# Fitting a minibinder to a Kangiella dehydratase

An exposed strand offers backbone hydrogen bonds, but a partner that pairs with it must also accommodate the hydrophobic and charged side chains nearby. This is the problem that a putative pterin-4-alpha-carbinolamine dehydratase from Kangiella poses for a 90-residue minibinder.

Target sequence: MEQLASVQLSKQECVHNDDSKKPLGDDTRDTLLKEQLPEWNYDADKGEVSRKFKFKNYYHTMAFVNAVAWIANKQAHHPDLEVSYGHCLVRYTTHDAGNSLCLNDLICAAHIDALDNNGSFGPNFQD

Starting binder: DVVVDYGGMRVIVKNFENIKKIAMFAMRLLQERYEEEAKGKSEEEKQKIRERFKKIGDLFNEYYSELSDAGIKVSEEEAEALIDKLIKEN

Folding the sequences together gives this model.
């Protein structure tokens, strides 16, 4: 657990064994969220973290959704998404841990944070 | 709203049918208005028009996103009126 605070979450990969379904301890969870995931909101009642990502247009929003799908499939750990025209709410919890926050949730959140969301998305004007 | 299971993700898309209609309509209308204004212009003039229309598109997207988040269904006629107002004002 202490190595996790010293190791960047976005450089870790999800692990799928019995230990990966153990809820994070309060101190470890709070340290990782504060130091590595400060934009993510923790809901203790639901055992979930969430972040709303905002975009200039629907093309960018859907490009982000597809990038999240890529991460989720590669890590074999999937979020719930709420998508609108210009934003996407990403929610992570581990259902097999009784809807509790586990390390894989934070690893995936960090991978999503590391996405390069800069760039031009949508139509260019053409002659 | 549409709920889709996508590769293990549960994805909810709010106001999907209106978003689909208006995103495509606005894109095509802005391109059409650009072509009308850019006709016969030099490349230097066209570059300025493209920058202006990019700003107009960003403004439309901001307004529409707020309406769409509120569940308001915008007609194509309303979207056109807003785009033409933004063109006139910017």
């Amino acid at each position: 657990m202490e190595q996790l605070a010293s190791v960047q979450l976005s450089k870790q990969e999800c692990v799928h064994n019995d230990d990966s379904k153990k809820p994070l301890g309060d101190d470890t969870r709070d340290t990782l969220l504060k130091e590595q995931l400060p934009e993510w909101n923790y809901d203790a009642d639901k055992g979930e973290v969430s972040r709303k990502f905002k975009f200039k247009n629907y093309y960018h929003t859907m490009a982000f959704v597809n990038a999240v799908a890529w991460i989720a499939n590669k890590q074999a750990h999937h979020p719930d998404l709420e998508v609108s025209y210009g934003h996407c709410l990403v929610r992570y919890t581990t259902h097999d841990a009784g809807n509790s926050l586990c390390l894989n949730d934070l690893i995936c959140a960090a991978h999503i944070d590391a996405l390069d969301n800069n760039g031009s998305f949508g139509p260019n004007f053409q002659d | 709203d549409v709920v889709v299971d996508y590769g293990g993700m549960r994805v909810i898309v709010k106001n999907f049918e209106n978003i689909k209609k208006i995103a495509m309509f606005a894109m095509r209308l802005l391109q059409e208005r650009y072509e009308e204004e850019a006709k016969g212009k030099s490349e230097e003039e066209k570059q300025k028009i493209r920058e202006r229309f990019k700003k107009i598109g960003d403004l439309f997207n901001e307004y529409y996103s707020e309406l769409s988040d509120a569940g308001i269904k915008v007609s194509e006629e309303e979207a056109e009126a807003l785009i033409d107002k933004l063109i006139k004002e910017n």

All structures and binding changes here are computed predictions, not measurements. Each binder mutant is compared with the current lead, initially the starting design, and only improvements are carried forward.

## The helices and the target's loops

Carrying I19V/Y64I, the binder is predicted to bind about as well as the current lead. Ile19, in its first helix, touches target Tyr58, Ser84 and Tyr85, whereas the shorter valine reaches only Tyr85. In the second helix, replacing Tyr64 removes another contact with target Tyr85. New packing by binder Ile12 and Lys14 may compensate.

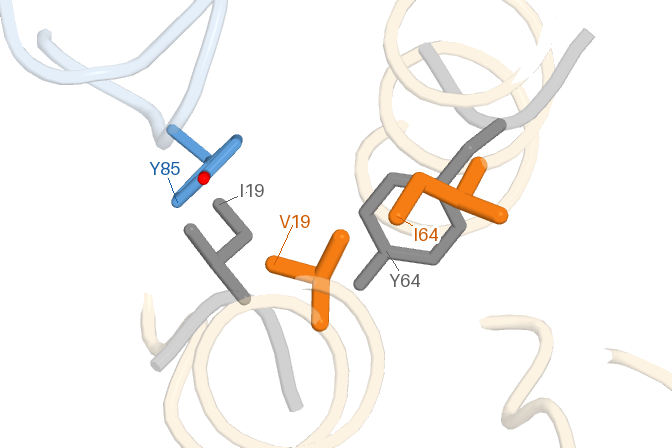
I19V/Y64I near target Tyr85, with the old binder laid onto the new pose, old side chains gray, new ones orange and target residues blue. Here and below, any dashes link polar atoms that lie close in one sampled model; only those that persist from model to model count as bonds in the text.

Against the target, M27W makes for an essentially unchanged binder in the prediction. Tryptophan lies against target Tyr59 and Pro123 just as this first-helix methionine does, so the extra bulk appears to add little.

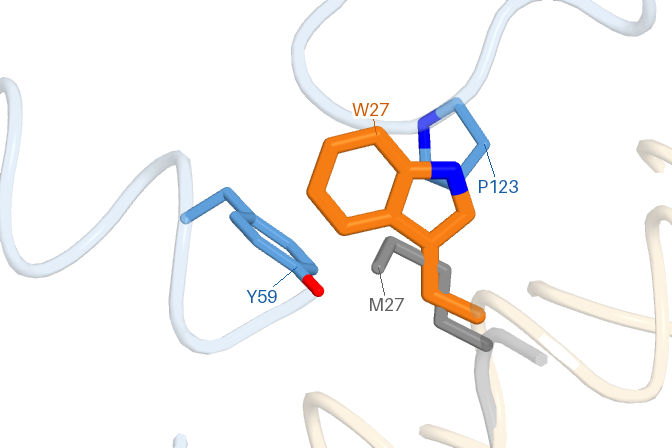
M27W beside target Tyr59 and Pro123.

In the Q31F/S65L mutant, the modelled interaction is weakened. Binder Gln31 normally packs against target Phe125 and Gln126 and hydrogen-bonds to the latter's backbone, while binder Ser65 grazes target Tyr85 and Gly86. Both polar residues become larger and hydrophobic, but no reliable complex emerges to show which is responsible.

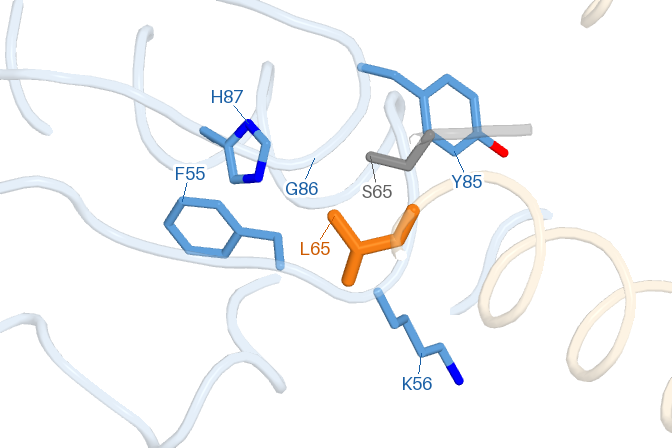
S65L with target Lys56, Tyr85, Gly86 and His87.

I19W seems to hurt predicted binding. The mutant has no dependable placement on the target. Since valine is tolerated here, a plausible reading is that the space beside target Tyr58, Ser84 and Tyr85 accepts a modest aliphatic group but cannot hold an indole.

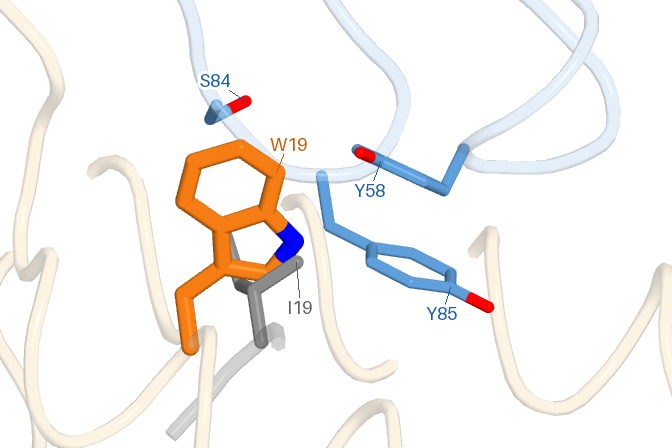
I19W among target Tyr58, Ser84 and Tyr85.

With A23W/N61I, the computed interaction is far weaker than that of the current lead, and its geometry is uncertain. Binder Ala23 sits just within reach of target Tyr59 and Tyr85, where tryptophan may be crowded. Binder Asn61 hydrogen-bonds to target Tyr85 and the Lys56 backbone, which an isoleucine side chain cannot do.

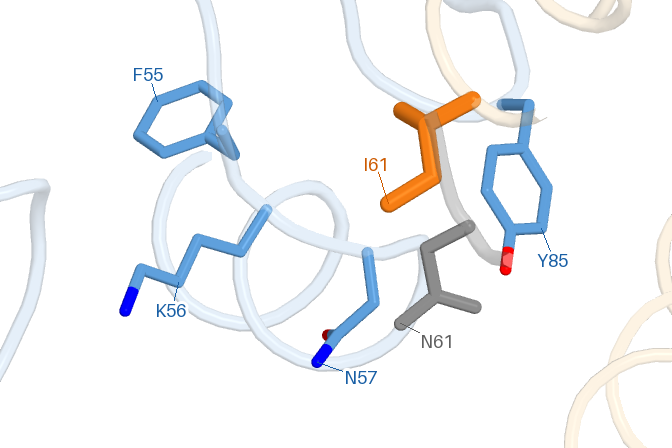
N61I with target Phe55, Lys56, Asn57 and Tyr85.

Q31T/N61W makes for a binder of about the same predicted strength. Thr31 gives up the contacts with target Phe125 and Gln126, and Trp61 retains only packing on target Tyr85. New contacts, including a salt bridge from binder Glu66 to target Lys54, may offset this. The Asn61 hydrogen bonds thus look dispensable, casting some suspicion on A23W in the preceding mutant.

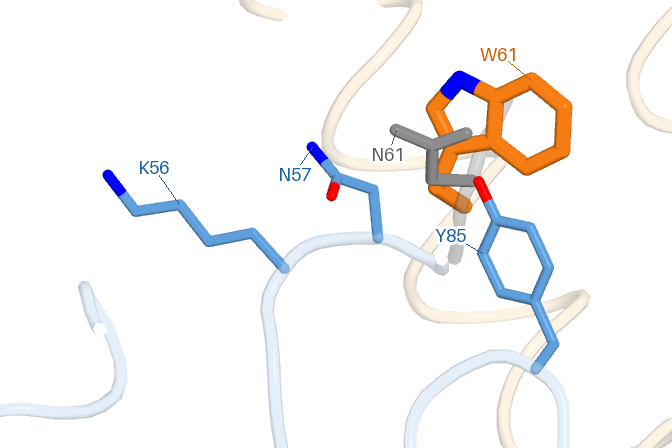
N61W beside target Lys56, Asn57 and Tyr85.

## The paired strand and the second helix

In the M9W/I12R mutant, the predicted interaction is weakened. Binder Met9 nestles among target residues including Val68, Ala69, Pro79 and Leu81, a hollow that may suit a flexible chain better than a rigid ring. Binder Ile12 bonds to target Leu81 and Val83 through its backbone, as arginine also could. Trp9 is the likelier cause, though there is no trustworthy pose to confirm it.

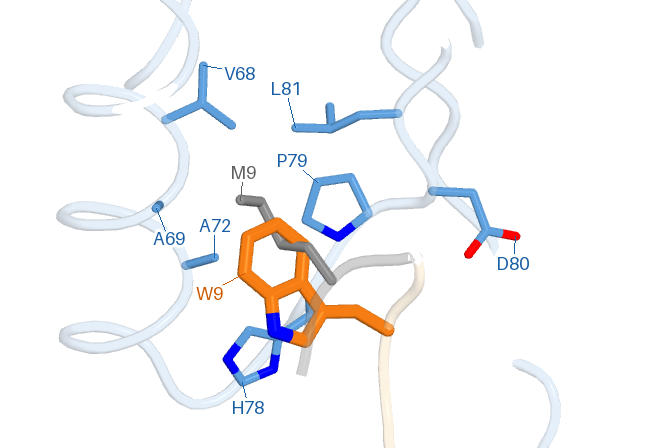
M9W among target Val68, Ala69, Ala72, His78, Pro79 and Leu81.

G57D/F60W seems to help predicted binding, and this mutant becomes the current lead. Neither original residue, both in the second helix, makes steady contact with the target. Asp57 now rests against target Pro123 and Phe125, while Trp60 only brushes target Tyr85. The contacts point toward Asp57, but the pairing leaves the credit unassigned.

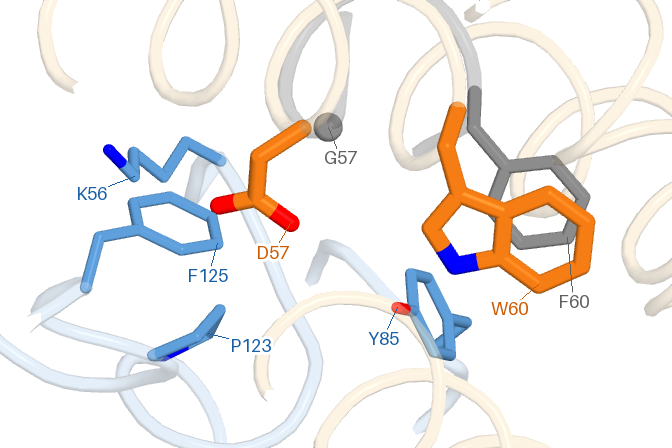
G57D/F60W with target Lys56, Tyr85, Pro123 and Phe125.

Carrying V11W/D69K, the binder is expected to bind far more weakly than the current lead, and it cannot be placed with confidence. Binder Val11 fits against target Leu81 and Val83, where tryptophan could pry the paired strands apart. Binder Asp69 hydrogen-bonds to target His87, and lysine reverses its charge. Either change could be responsible.

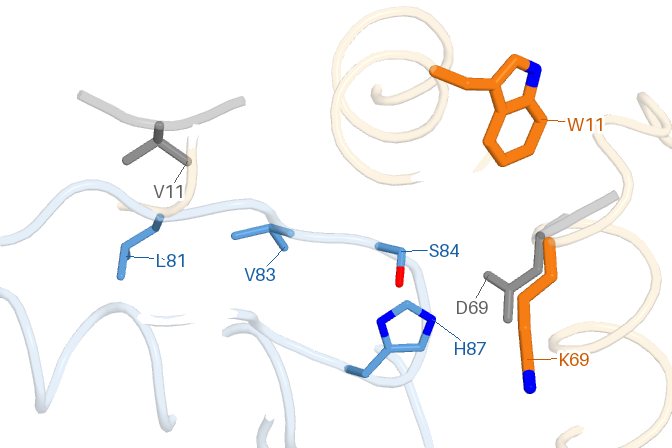
V11W/D69K laid onto the earlier design's pose, with target Leu81, Val83, Ser84 and His87.

Against the target, I12V/D69E makes for little change in computed binding. Val12 keeps the backbone bonds to target Leu81 and Val83. Glu69 stays against target His87 and reaches target Lys52 for a salt bridge and Ser84 for a hydrogen bond. Lost contacts at binder Ala23 and Met27 may cancel these gains.

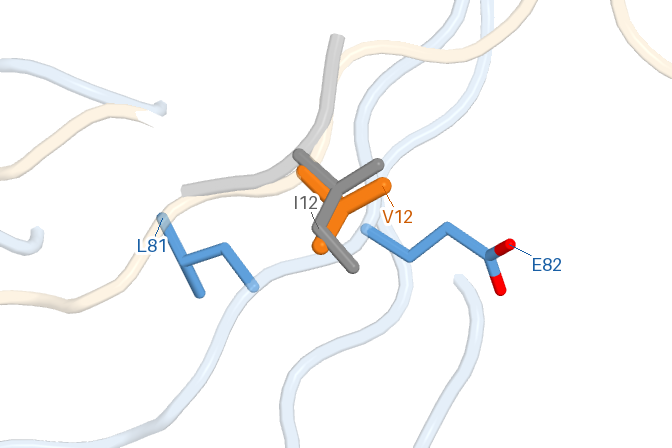
I12V beside target Leu81 and Glu82.

## The first helix and the target's tail

In the I19E/K46R mutant, the modelled interaction is weakened. Arg46 preserves the lysine's salt bridge to target Asp127. Glu19 gains a hydrogen bond to the target Tyr85 backbone but loses the packing on target Tyr58 and Ser84. Valine sheds that packing without evident harm, so the likelier cost is placing a charge in an aromatic setting.

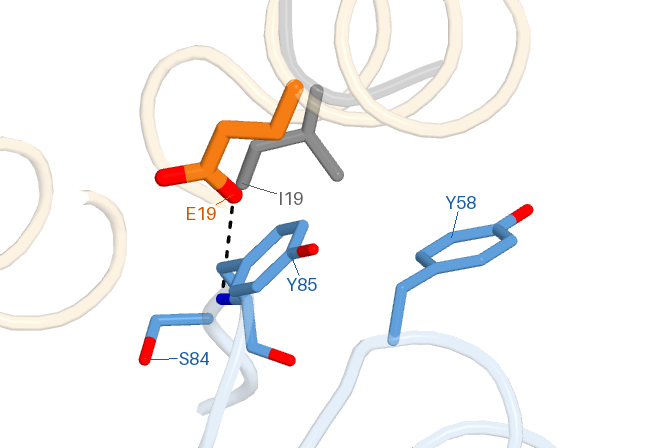
I19E among target Tyr58, Ser84 and Tyr85.

Y34N seems to hurt predicted binding severely, leaving no credible bound arrangement. Binder Tyr34 spreads across Phe125, Gln126 and Asp127 at the target's C-terminus. A small polar amide presumably cannot replace that broad ring, and here the mutation acts alone.

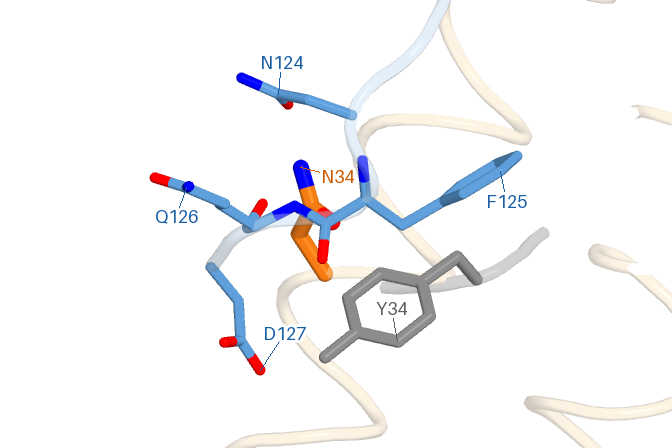
Y34N laid onto the earlier design's pose, with target Asn124, Phe125, Gln126 and Asp127.

With Q31Y/E35R, the binder forms a stronger predicted interaction, and both mutations pass into the current lead. Tyr31 keeps the glutamine's hydrogen bond to the target Gln126 backbone, though not that to Phe125. Glu35 skims target Gln126, whereas Arg35 has no steady partner. A salt bridge appears between binder Asp57 and target Lys56, but the contacts at the mutated positions do not explain the gain.

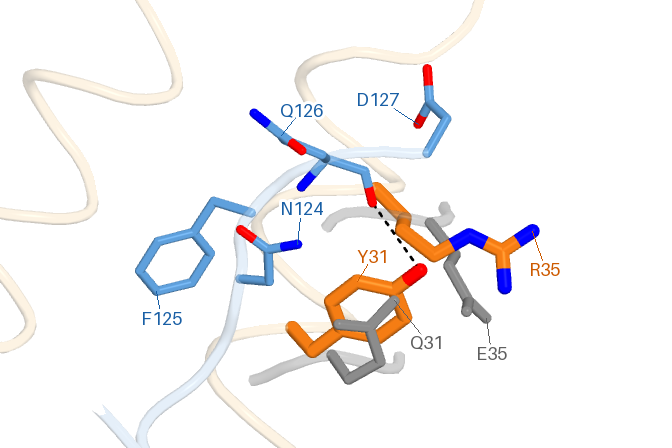
Q31Y/E35R with target Asn124, Phe125, Gln126 and Asp127.

## The strands and the target's helical face

Y6I/G8H makes for a far worse binder in the prediction. On the binder's first strand, Tyr6 lies against target Val65 and Asn66 and hydrogen-bonds to the latter; isoleucine loses all of this. His8 adds packing on target His78, but may strain a loop suited to glycine. The two effects cannot be separated.

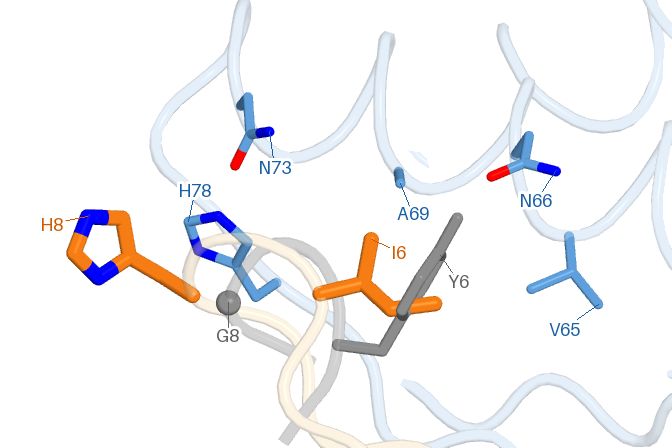
Y6I/G8H with target Val65, Asn66, Ala69, Asn73 and His78.

In the F16E mutant, the computed interaction is greatly weakened. Both side chains only skim target Tyr58, and lost packing between binder Asn61 and target Tyr85 hardly explains so large a drop. Phe16 may instead support the binder's own hydrophobic core, where a carboxylate would be costly.

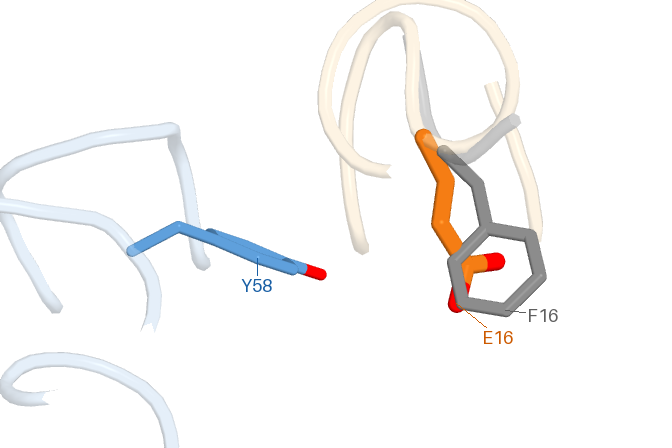
F16E beside target Tyr58.

V13F seems to help predicted binding and joins the current lead. On the binder's second strand, valine scarcely reaches target Tyr58 and Val83. Phenylalanine packs against target Met62 and Val83, apparently filling hydrophobic space between helix and strand. Neighboring binder Lys14 also gains packing on target Val83 and Ser84.

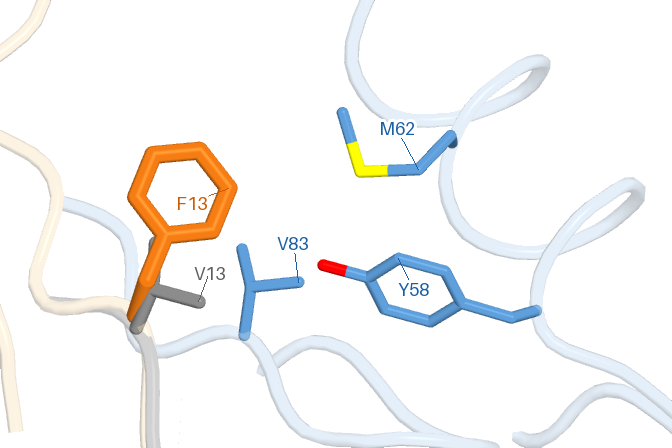
V13F among target Tyr58, Met62 and Val83.

## Charged residues around the interface

Carrying D57N, the binder forms a weaker predicted interaction than the current lead. Both side chains touch target Pro123 and Phe125, so packing does not explain the loss. Their similar shapes suggest that the negative charge matters, perhaps through longer-range attraction, since the Asp57 salt bridge to target Lys56 is already absent from the current lead.

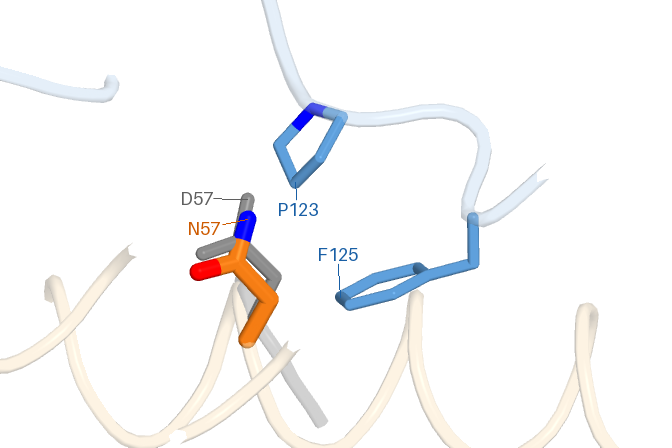
D57N beside target Pro123 and Phe125.

Against the target, K14F/R50A makes for a worse binder in the model. Phe14 keeps the backbone bond to target Val83, but its packing shifts from target Val83 and Ser84 to Glu82, an acid better matched by lysine. Ala50 scarcely reaches target Phe125, which the long arginine covers, and binder Tyr31 loses contact with that ring too. Either mutation may contribute.

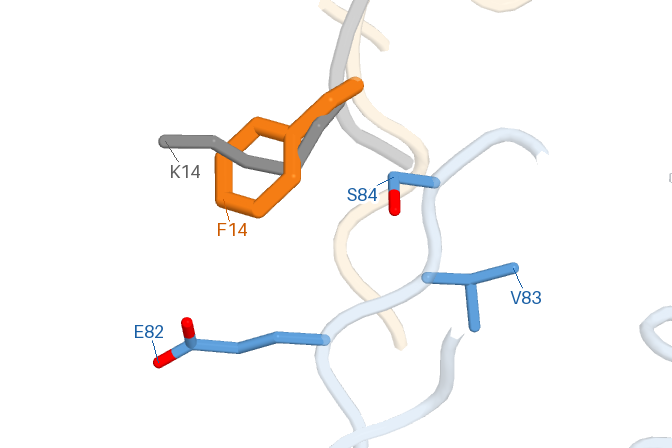
K14F with target Glu82, Val83 and Ser84.

## The interface as a whole

The best design carries V13F/Q31Y/E35R/G57D/F60W. It is predicted to bind far better than the starting binder, with a confidently modelled interface.

Its sequence: DVVVDYGGMRVIFKNFENIKKIAMFAMRLLYERYREEAKGKSEEEKQKIRERFKKIDDLWNEYYSELSDAGIKVSEEEAEALIDKLIKEN

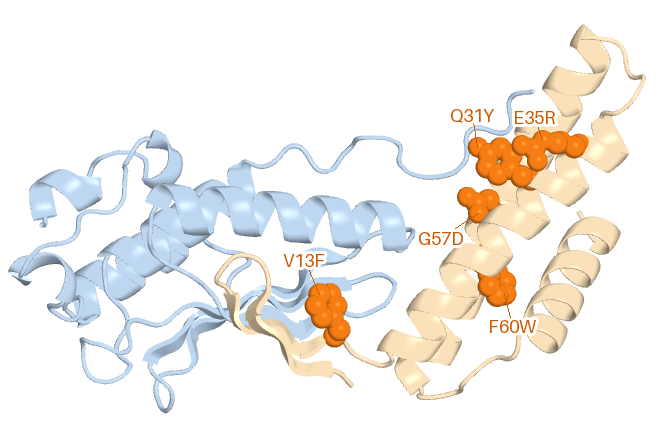
The whole final complex, with the target pale blue, the binder pale orange and side chains that differ from the start as orange spheres.

The predictions favor a binder strand whose backbone, at positions 10, 12 and 14, pairs with target Leu81 and Val83. Around it they favor side chains sized to their sites: tyrosine at 6, flexible methionine at 9, compact valine at 11 and phenylalanine at 13, although only the last is tested alone. On the binder's helices, they favor a hydrophobic residue at 16, a modest aliphatic one at 19, and an enclosure for target Phe125 built from aromatic Tyr31 and Tyr34, long Arg50 and acidic Asp57.

The clearest things to avoid in the binder are a small polar residue at 34, an acid at 16, a bulky ring at 19 and loss of the charge at 57. Paired mutations argue, less directly, against an acid at 19 and tryptophan at 9, 11 or 23.